Nanobody variants against an integrase SAM-like N-terminal domain

The target is an integrase SAM-like N-terminal domain-containing protein from Comamonas, possibly a single domain of it.

Target sequence: METLLQKQLDTFDRQVKNGQMSPSTYNGYAKAITGERMRRWHRLQIGKVLPSLLRDWVSEMDCTSKAIRNMLTPLRSLFEDAVNDELIDFNPF

Starting nanobody, numbered sequentially rather than by an antibody scheme: QVQLQESGGGLVQPGGSLRLSCAASGTEVSLVKMGWYRQAPGKERELVASIYVFGRTDYAESVEGRFTISRDNVKNTLYLQMNSLKPEDTAMYYCRDEYLGSWGQGTQVTVSS

Co-folded model of the target and the binder:
Amino acid sequence: METLLQKQLDTFDRQVKNGQMSPSTYNGYAKAITGERMRRWHRLQIGKVLPSLLRDWVSEMDCTSKAIRNMLTPLRSLFEDAVNDELIDFNPF
Amino acid sequence: QVQLQESGGGLVQPGGSLRLSCAASGTEVSLVKMGWYRQAPGKERELVASIYVFGRTDYAESVEGRFTISRDNVKNTLYLQMNSLKPEDTAMYYCRDEYLGSWGQGTQVTVSS
Repeated sequence: METLLQKQLDTFDRQVKNGQMSPSTYNGYAKAITGERMRRWHRLQIGKVLPSLLRDWVSEMDCTSKAIRNMLTPLRSLFEDAVNDELIDFNPF
Repeated sequence: QVQLQESGGGLVQPGGSLRLSCAASGTEVSLVKMGWYRQAPGKERELVASIYVFGRTDYAESVEGRFTISRDNVKNTLYLQMNSLKPEDTAMYYCRDEYLGSWGQGTQVTVSS
């Protein structure tokens, strides 16, 4: 999933450049995406992400609501794009 | 405010090596796409190497196999290892934060016998 996560960061950069996203919001997403809690997703192929893996992962979290949103927002968008691009059949969220 | 400071340039003989450093402040080199550029006298600035957030690297054809871009996230520093230097590599070298749009001041590399 690193390739898709990198593409998501490129999209966020374009949003910062056109004024739709602040640099501070970009840094929050970049820190979440590259952080330890998301490391399990980096090398996994997108078709291997099962709904049960995502539910178990979310249930393990003991961090702030903002940290949770900063991880979930990019992932939901990534899976929606993957469904639209026909890489997977459904969004596992 | 993002600030980028290059160092490590100098005069070297053909076939020699140099390592350029770019110390960053106001940004984290691990969170953005970073690049090295060069500009020879009378020419336009050209991209030499890039490193992406997840570690993918891209190189100009003229330097591929000889130059290596890397970063040290603890020191917040970008590097360019330049091996097998040629006179054609003589230029002012700049680092850039490709996402947030900042340039360094440059460091001169001169390859001459």

All structures here are predicted, and every verdict on binding comes from scoring those models rather than from measurement.

1. F54→L. In the binder's CDR2, F54 lies against the target's helical residues E2, L5, Q6, I33 and H42, and its backbone hydrogen-bonds to Q6. The mutant scores about level with the starting design, which remains the reference. L54 loses H42 but keeps the other contacts, suggesting that this partly hydrophobic patch does not require an aromatic ring.

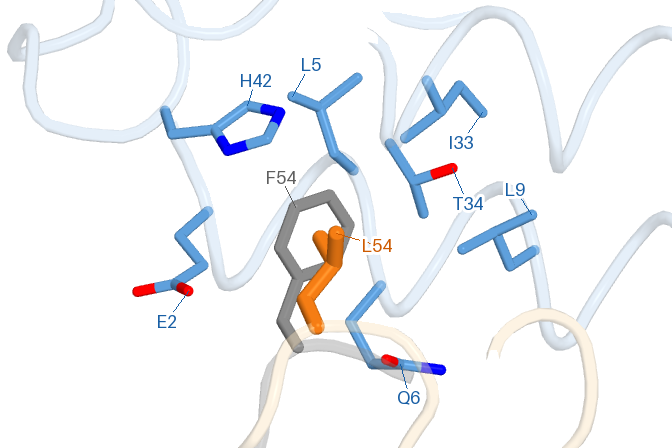
F54→L beside target L5, Q6, I33 and H42, with the old side chain in gray, the new one in orange and target residues in blue. The close-ups each come from a single predicted structure, whose polar contacts are dashed; the text goes by what most predictions agree on, which may be fewer bonds.

2. F54→M. The same phenylalanine, spanning target E2, L5, Q6, I33 and H42, becomes methionine. This mutant is predicted to bind far better and becomes the reference. M54 keeps all of those contacts and adds target L9, probably because its flexible, unbranched chain fits among the hydrophobic residues more closely than phenylalanine or leucine. Elsewhere, binder Y99 gains contact with target V16 and loses its hydrogen bonds to Q6 and D10, so the effect may not be purely local.

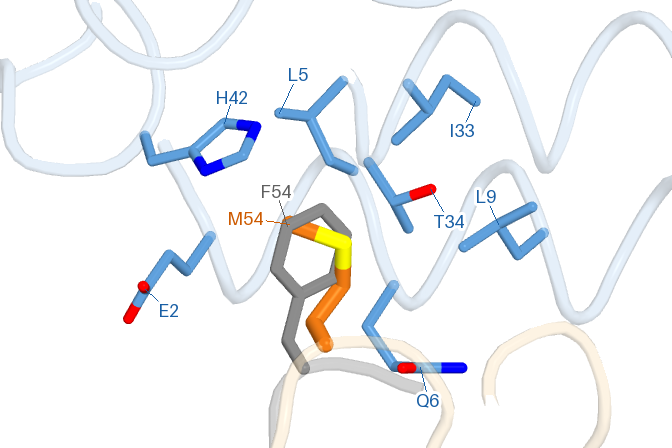
F54→M among target E2, L5, Q6, L9, I33 and H42.

3. Y52→H/E98→D/Y99→H. Y52 in CDR2 touches target Q6. In CDR3, E98 makes a backbone hydrogen bond to target K17, and Y99 rests against V16 and Y26. The mutant scores above the reference, and all three replacements carry forward. H52 and D98 repeat the old contacts, while H99 keeps V16 and Y26 and also touches and hydrogen-bonds to target D13. That bond is a plausible source of the gain, although this mutant alone cannot separate the replacements.

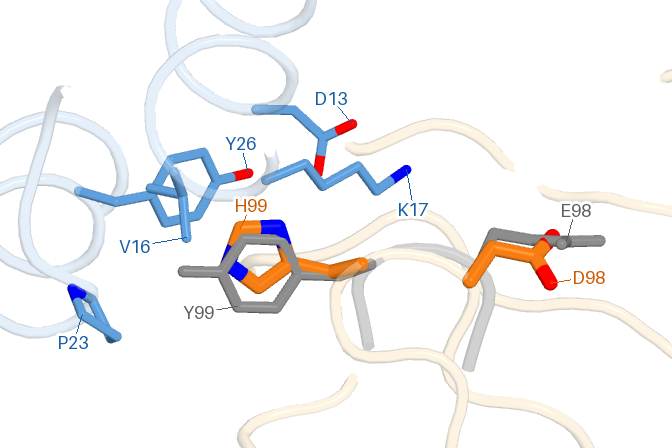
Y99→H and E98→D near target D13, V16, K17 and Y26.

4. L31→Y/H52→N/D98→W. L31 in CDR1 lies against target A30 and K31, with a backbone hydrogen bond to Y26. Binder H52 touches Q6, and the backbone of D98 bonds to K17. Predicted binding is far worse, and the reference stands. Those contacts all survive, and Y31 adds target N27, but binder M54 loses L9. A shift in CDR2 may contribute, though the contacts hardly explain so large a drop and no single replacement can be blamed.

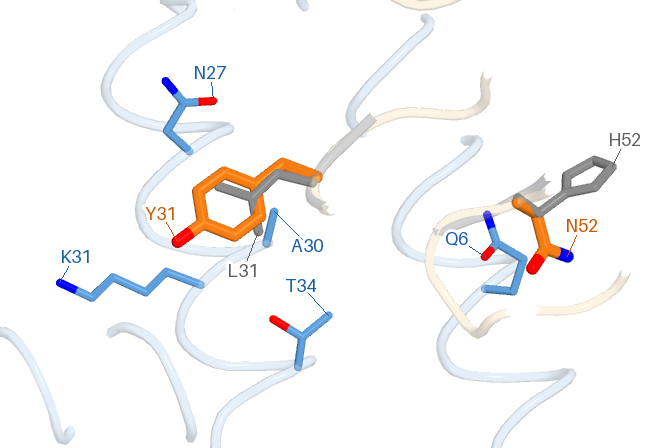
L31→Y and H52→N with target Q6, N27, A30 and K31.

5. V32→S. V32 in CDR1 only grazes target Y26. The mutant scores below the reference and is set aside. S32 makes no consistent contact with the target. Valine may supply a little useful nonpolar surface, or help shape the loop in a way that a small polar side chain cannot.

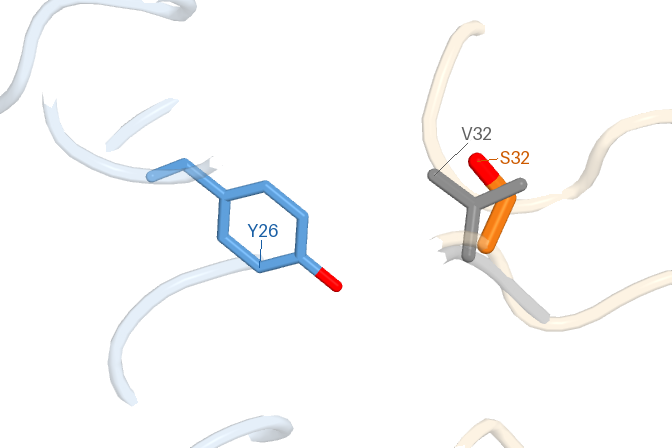
V32→S next to target Y26.

6. V32→Y. The valine at the edge of target Y26 now becomes a large aromatic residue. The mutant is predicted to bind worse, so V32 stays. Y32 sits against Y26 and hydrogen-bonds to target N27, yet the added contacts bring no benefit. They do not explain the loss, which may instead reflect the cost of fitting a ring into this part of the loop.

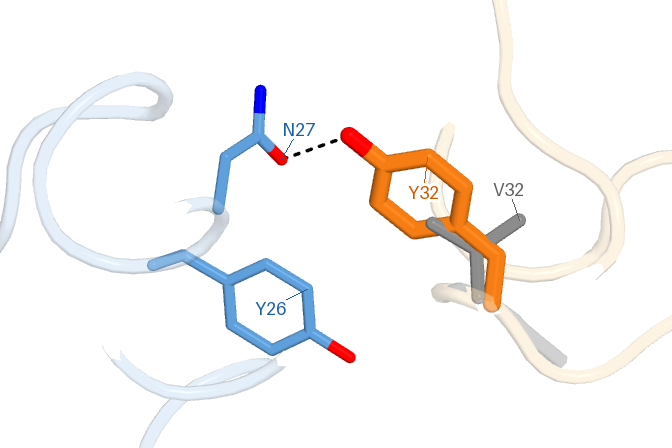
V32→Y with target Y26 and N27.

7. L31→F. Binder L31 touches target A30 and K31 and bonds to Y26 through its backbone. With phenylalanine here, the mutant scores about even with the reference and is not adopted. F31 has the same partners as leucine, so aromatic character alone seems to add nothing.

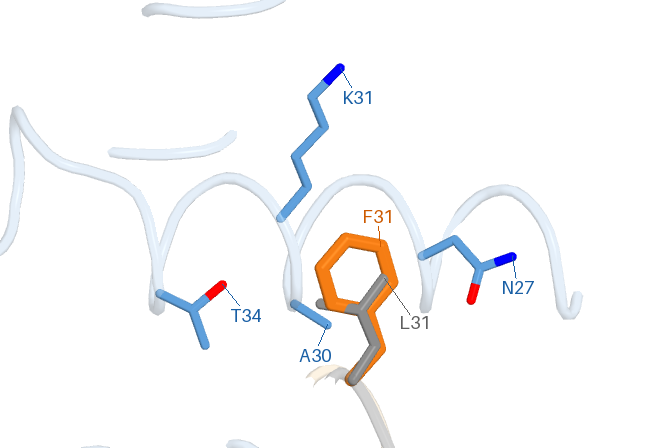
L31→F near target N27, A30 and K31.

8. H99→T. Binder H99 hydrogen-bonds to target D13 and nestles against D13, V16 and Y26. The mutant scores below the reference, which keeps its histidine. T99 preserves the hydrogen bond and the contacts with D13 and Y26, but no longer reaches V16. The shorter side chain probably covers too little of this surface.

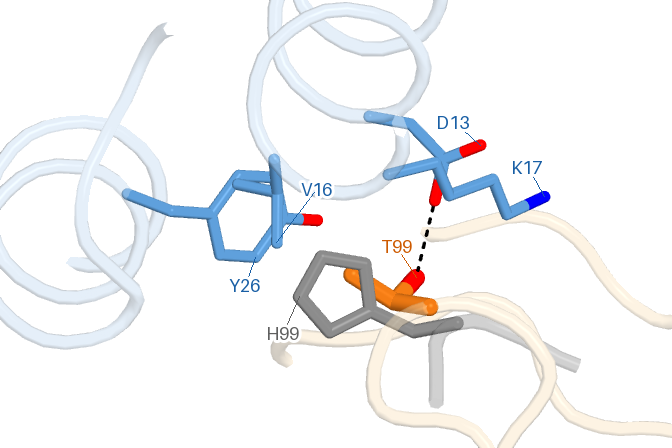
H99→T beside target D13, V16 and Y26.

9. L31→W. The leucine lying against target A30 and K31 becomes tryptophan. The mutant is predicted to bind better and takes over as the reference. W31 retains those contacts and the backbone bond to Y26, and extends to target N27. Its broad indole ring likely covers more of the helix than leucine or phenylalanine. Y31 also reaches N27 in mutant 4, but the accompanying replacements obscure its effect.

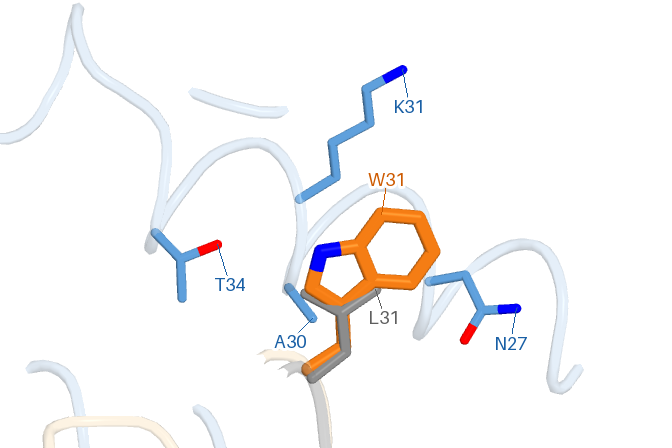
W31 in place of L31, alongside target N27, A30 and K31.

10. W31→F/H52→D/M54→Y. Binder W31 covers target N27, A30 and K31, H52 touches Q6, and M54 contacts E2, L5, Q6, L9, I33 and H42. The mutant scores far below the reference and is dropped. The prediction finds no reliable placement for the binder, so new contacts cannot be assigned. Giving up both tryptophan and methionine, each favorable when introduced alone, is a likely cause. D52 may also bring negative charge close to target D10, but its share is unknown.

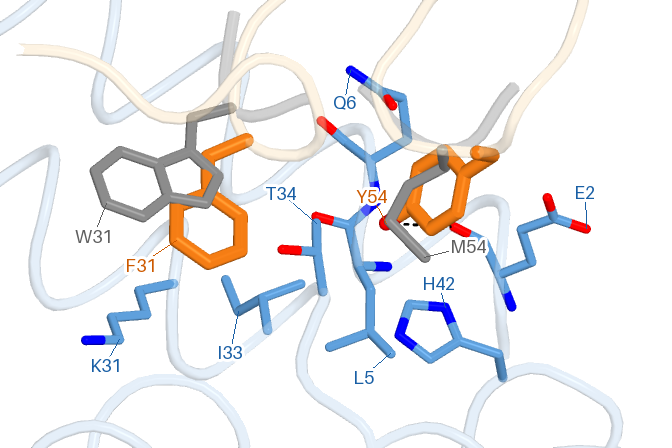
M54→Y and W31→F with target L5, Q6, K31, I33 and H42.

11. H99→Y. The histidine that bonds to target D13 and touches V16 and Y26 reverts to the starting tyrosine. Predicted binding is far worse, and H99 is retained. Y99 still meets V16 and Y26 but loses D13 altogether. This isolates the value of histidine in the current reference and supports its role in mutant 3. Since threonine keeps D13 and suffers less, that interaction appears to matter more than the V16 contact.

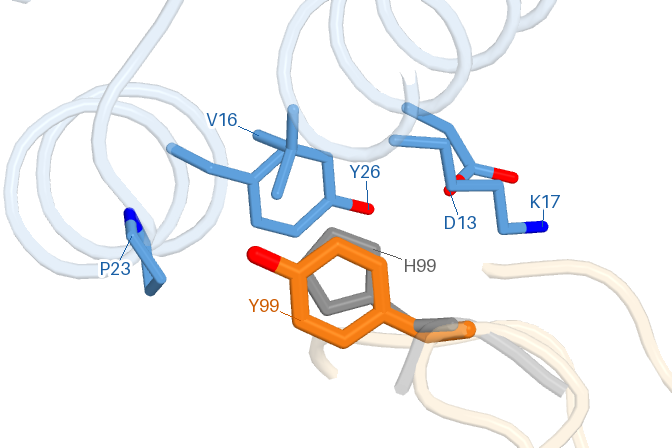
H99→Y near target D13, V16 and Y26.

12. W31→L/H52→K/H99→R. In the reference, W31 lies along target N27, A30 and K31, H52 meets Q6, and H99 bonds to D13 beside V16 and Y26. This mutant scores far below the reference, and none of it carries forward. L31 loses N27, while K52 keeps Q6 and forms a salt bridge with target D10. R99 still touches D13, V16 and Y26, but hydrogen-bonds to N27 instead of D13. The new polar interactions apparently cannot offset losing the indole and the D13 bond, though the individual costs are unresolved.

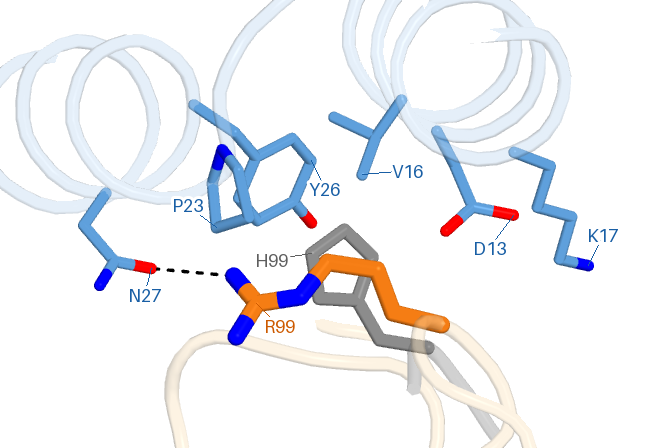
H99→R among target D13, V16, Y26 and N27.

13. H52→I. Binder H52 touches only target Q6. The mutant is predicted to bind about as well as the reference, which stays unchanged. I52 makes the same contact, so the position seems to have no particular need for histidine's ring or polarity.

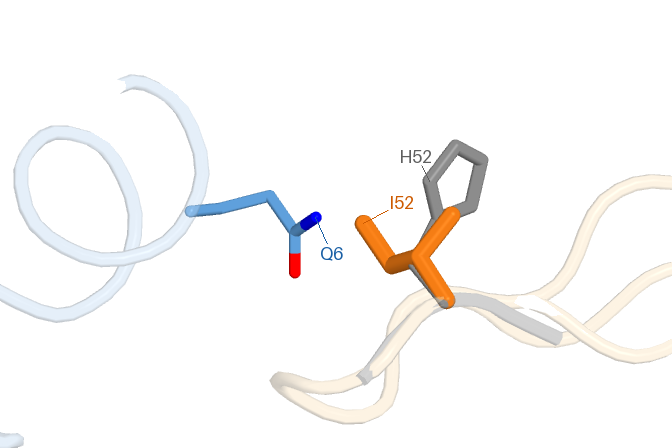
H52→I next to target Q6.

14. H99→K. Lysine replaces the histidine that contacts target D13, V16 and Y26 and hydrogen-bonds to D13. The mutant falls far below the reference in score and is not kept. K99 touches only Y26. Although lysine could in principle pair with aspartate, it does not do so in this model. The site likely needs a compact, well-placed hydrogen-bonding group more than a positive charge.

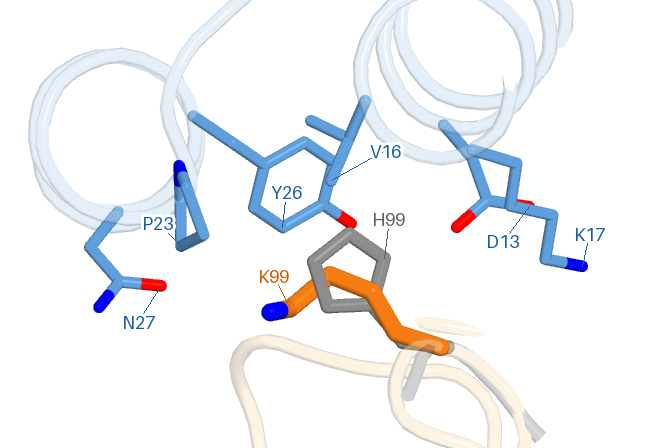
H99→K with target D13, V16 and Y26.

15. D98→L. Binder D98 engages target K17 through a backbone hydrogen bond. Predicted binding is essentially unchanged, and D98 remains. L98 keeps the bond, as do glutamate and tryptophan in earlier designs. A main-chain interaction would explain why removing the negative charge costs little.

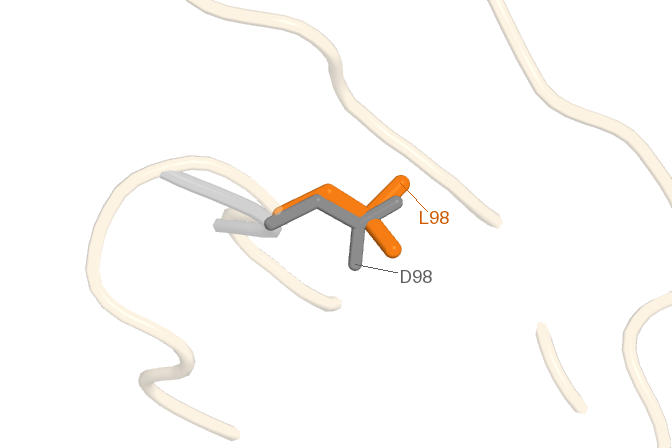
D98→L, with no target residue close enough to be drawn.

16. V32→I. Binder V32 makes only glancing contact with target Y26. The mutant scores on a par with the reference, so valine stays. I32 brushes Y26 just as lightly. Together with the serine and tyrosine results, this suggests a preference for a modest, beta-branched hydrophobic residue, perhaps to support the loop.

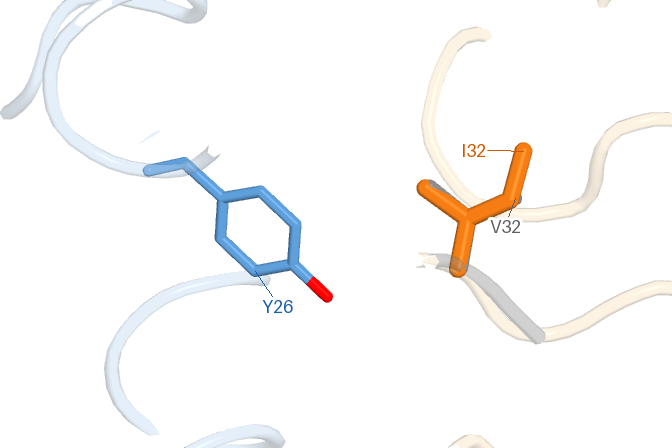
V32→I beside target Y26.

The best design overall is mutant 9, carrying L31→W/Y52→H/F54→M/E98→D/Y99→H. It is predicted to bind far better than the starting nanobody, with moderate confidence in the modelled interface.

Final sequence: QVQLQESGGGLVQPGGSLRLSCAASGTEVSWVKMGWYRQAPGKERELVASIHVMGRTDYAESVEGRFTISRDNVKNTLYLQMNSLKPEDTAMYYCRDDHLGSWGQGTQVTVSS

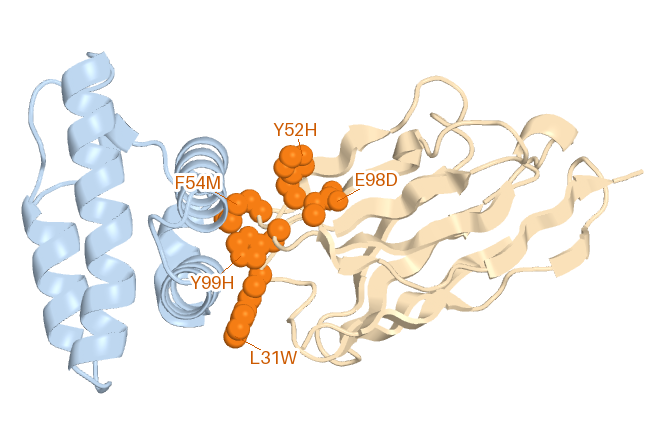
The final complex, with the target in pale blue, the binder in pale orange and side chains that differ from the start as orange spheres.

The predictions favor an interface carried by binder positions 31, 54 and 99. At 31, they favor the broad ring of tryptophan across target N27, A30 and K31. At 54, they favor flexible, hydrophobic methionine among target L5, L9, I33 and H42. At 99, they favor histidine, which hydrogen-bonds to target D13 while also reaching V16 and Y26. Backbone hydrogen bonds from binder 31 to Y26, 53 and 54 to Q6, and 98 to K17 complete the modelled interface.

Position 52 accepts histidine or isoleucine, 98 accepts aspartate or leucine, and 32 is best left as valine or isoleucine. The predictions argue against serine or tyrosine at 32, and against threonine or especially tyrosine or lysine at 99. They also caution against giving up W31, M54 or H99 for contacts elsewhere, since an extra hydrogen bond or salt bridge does not by itself improve predicted binding.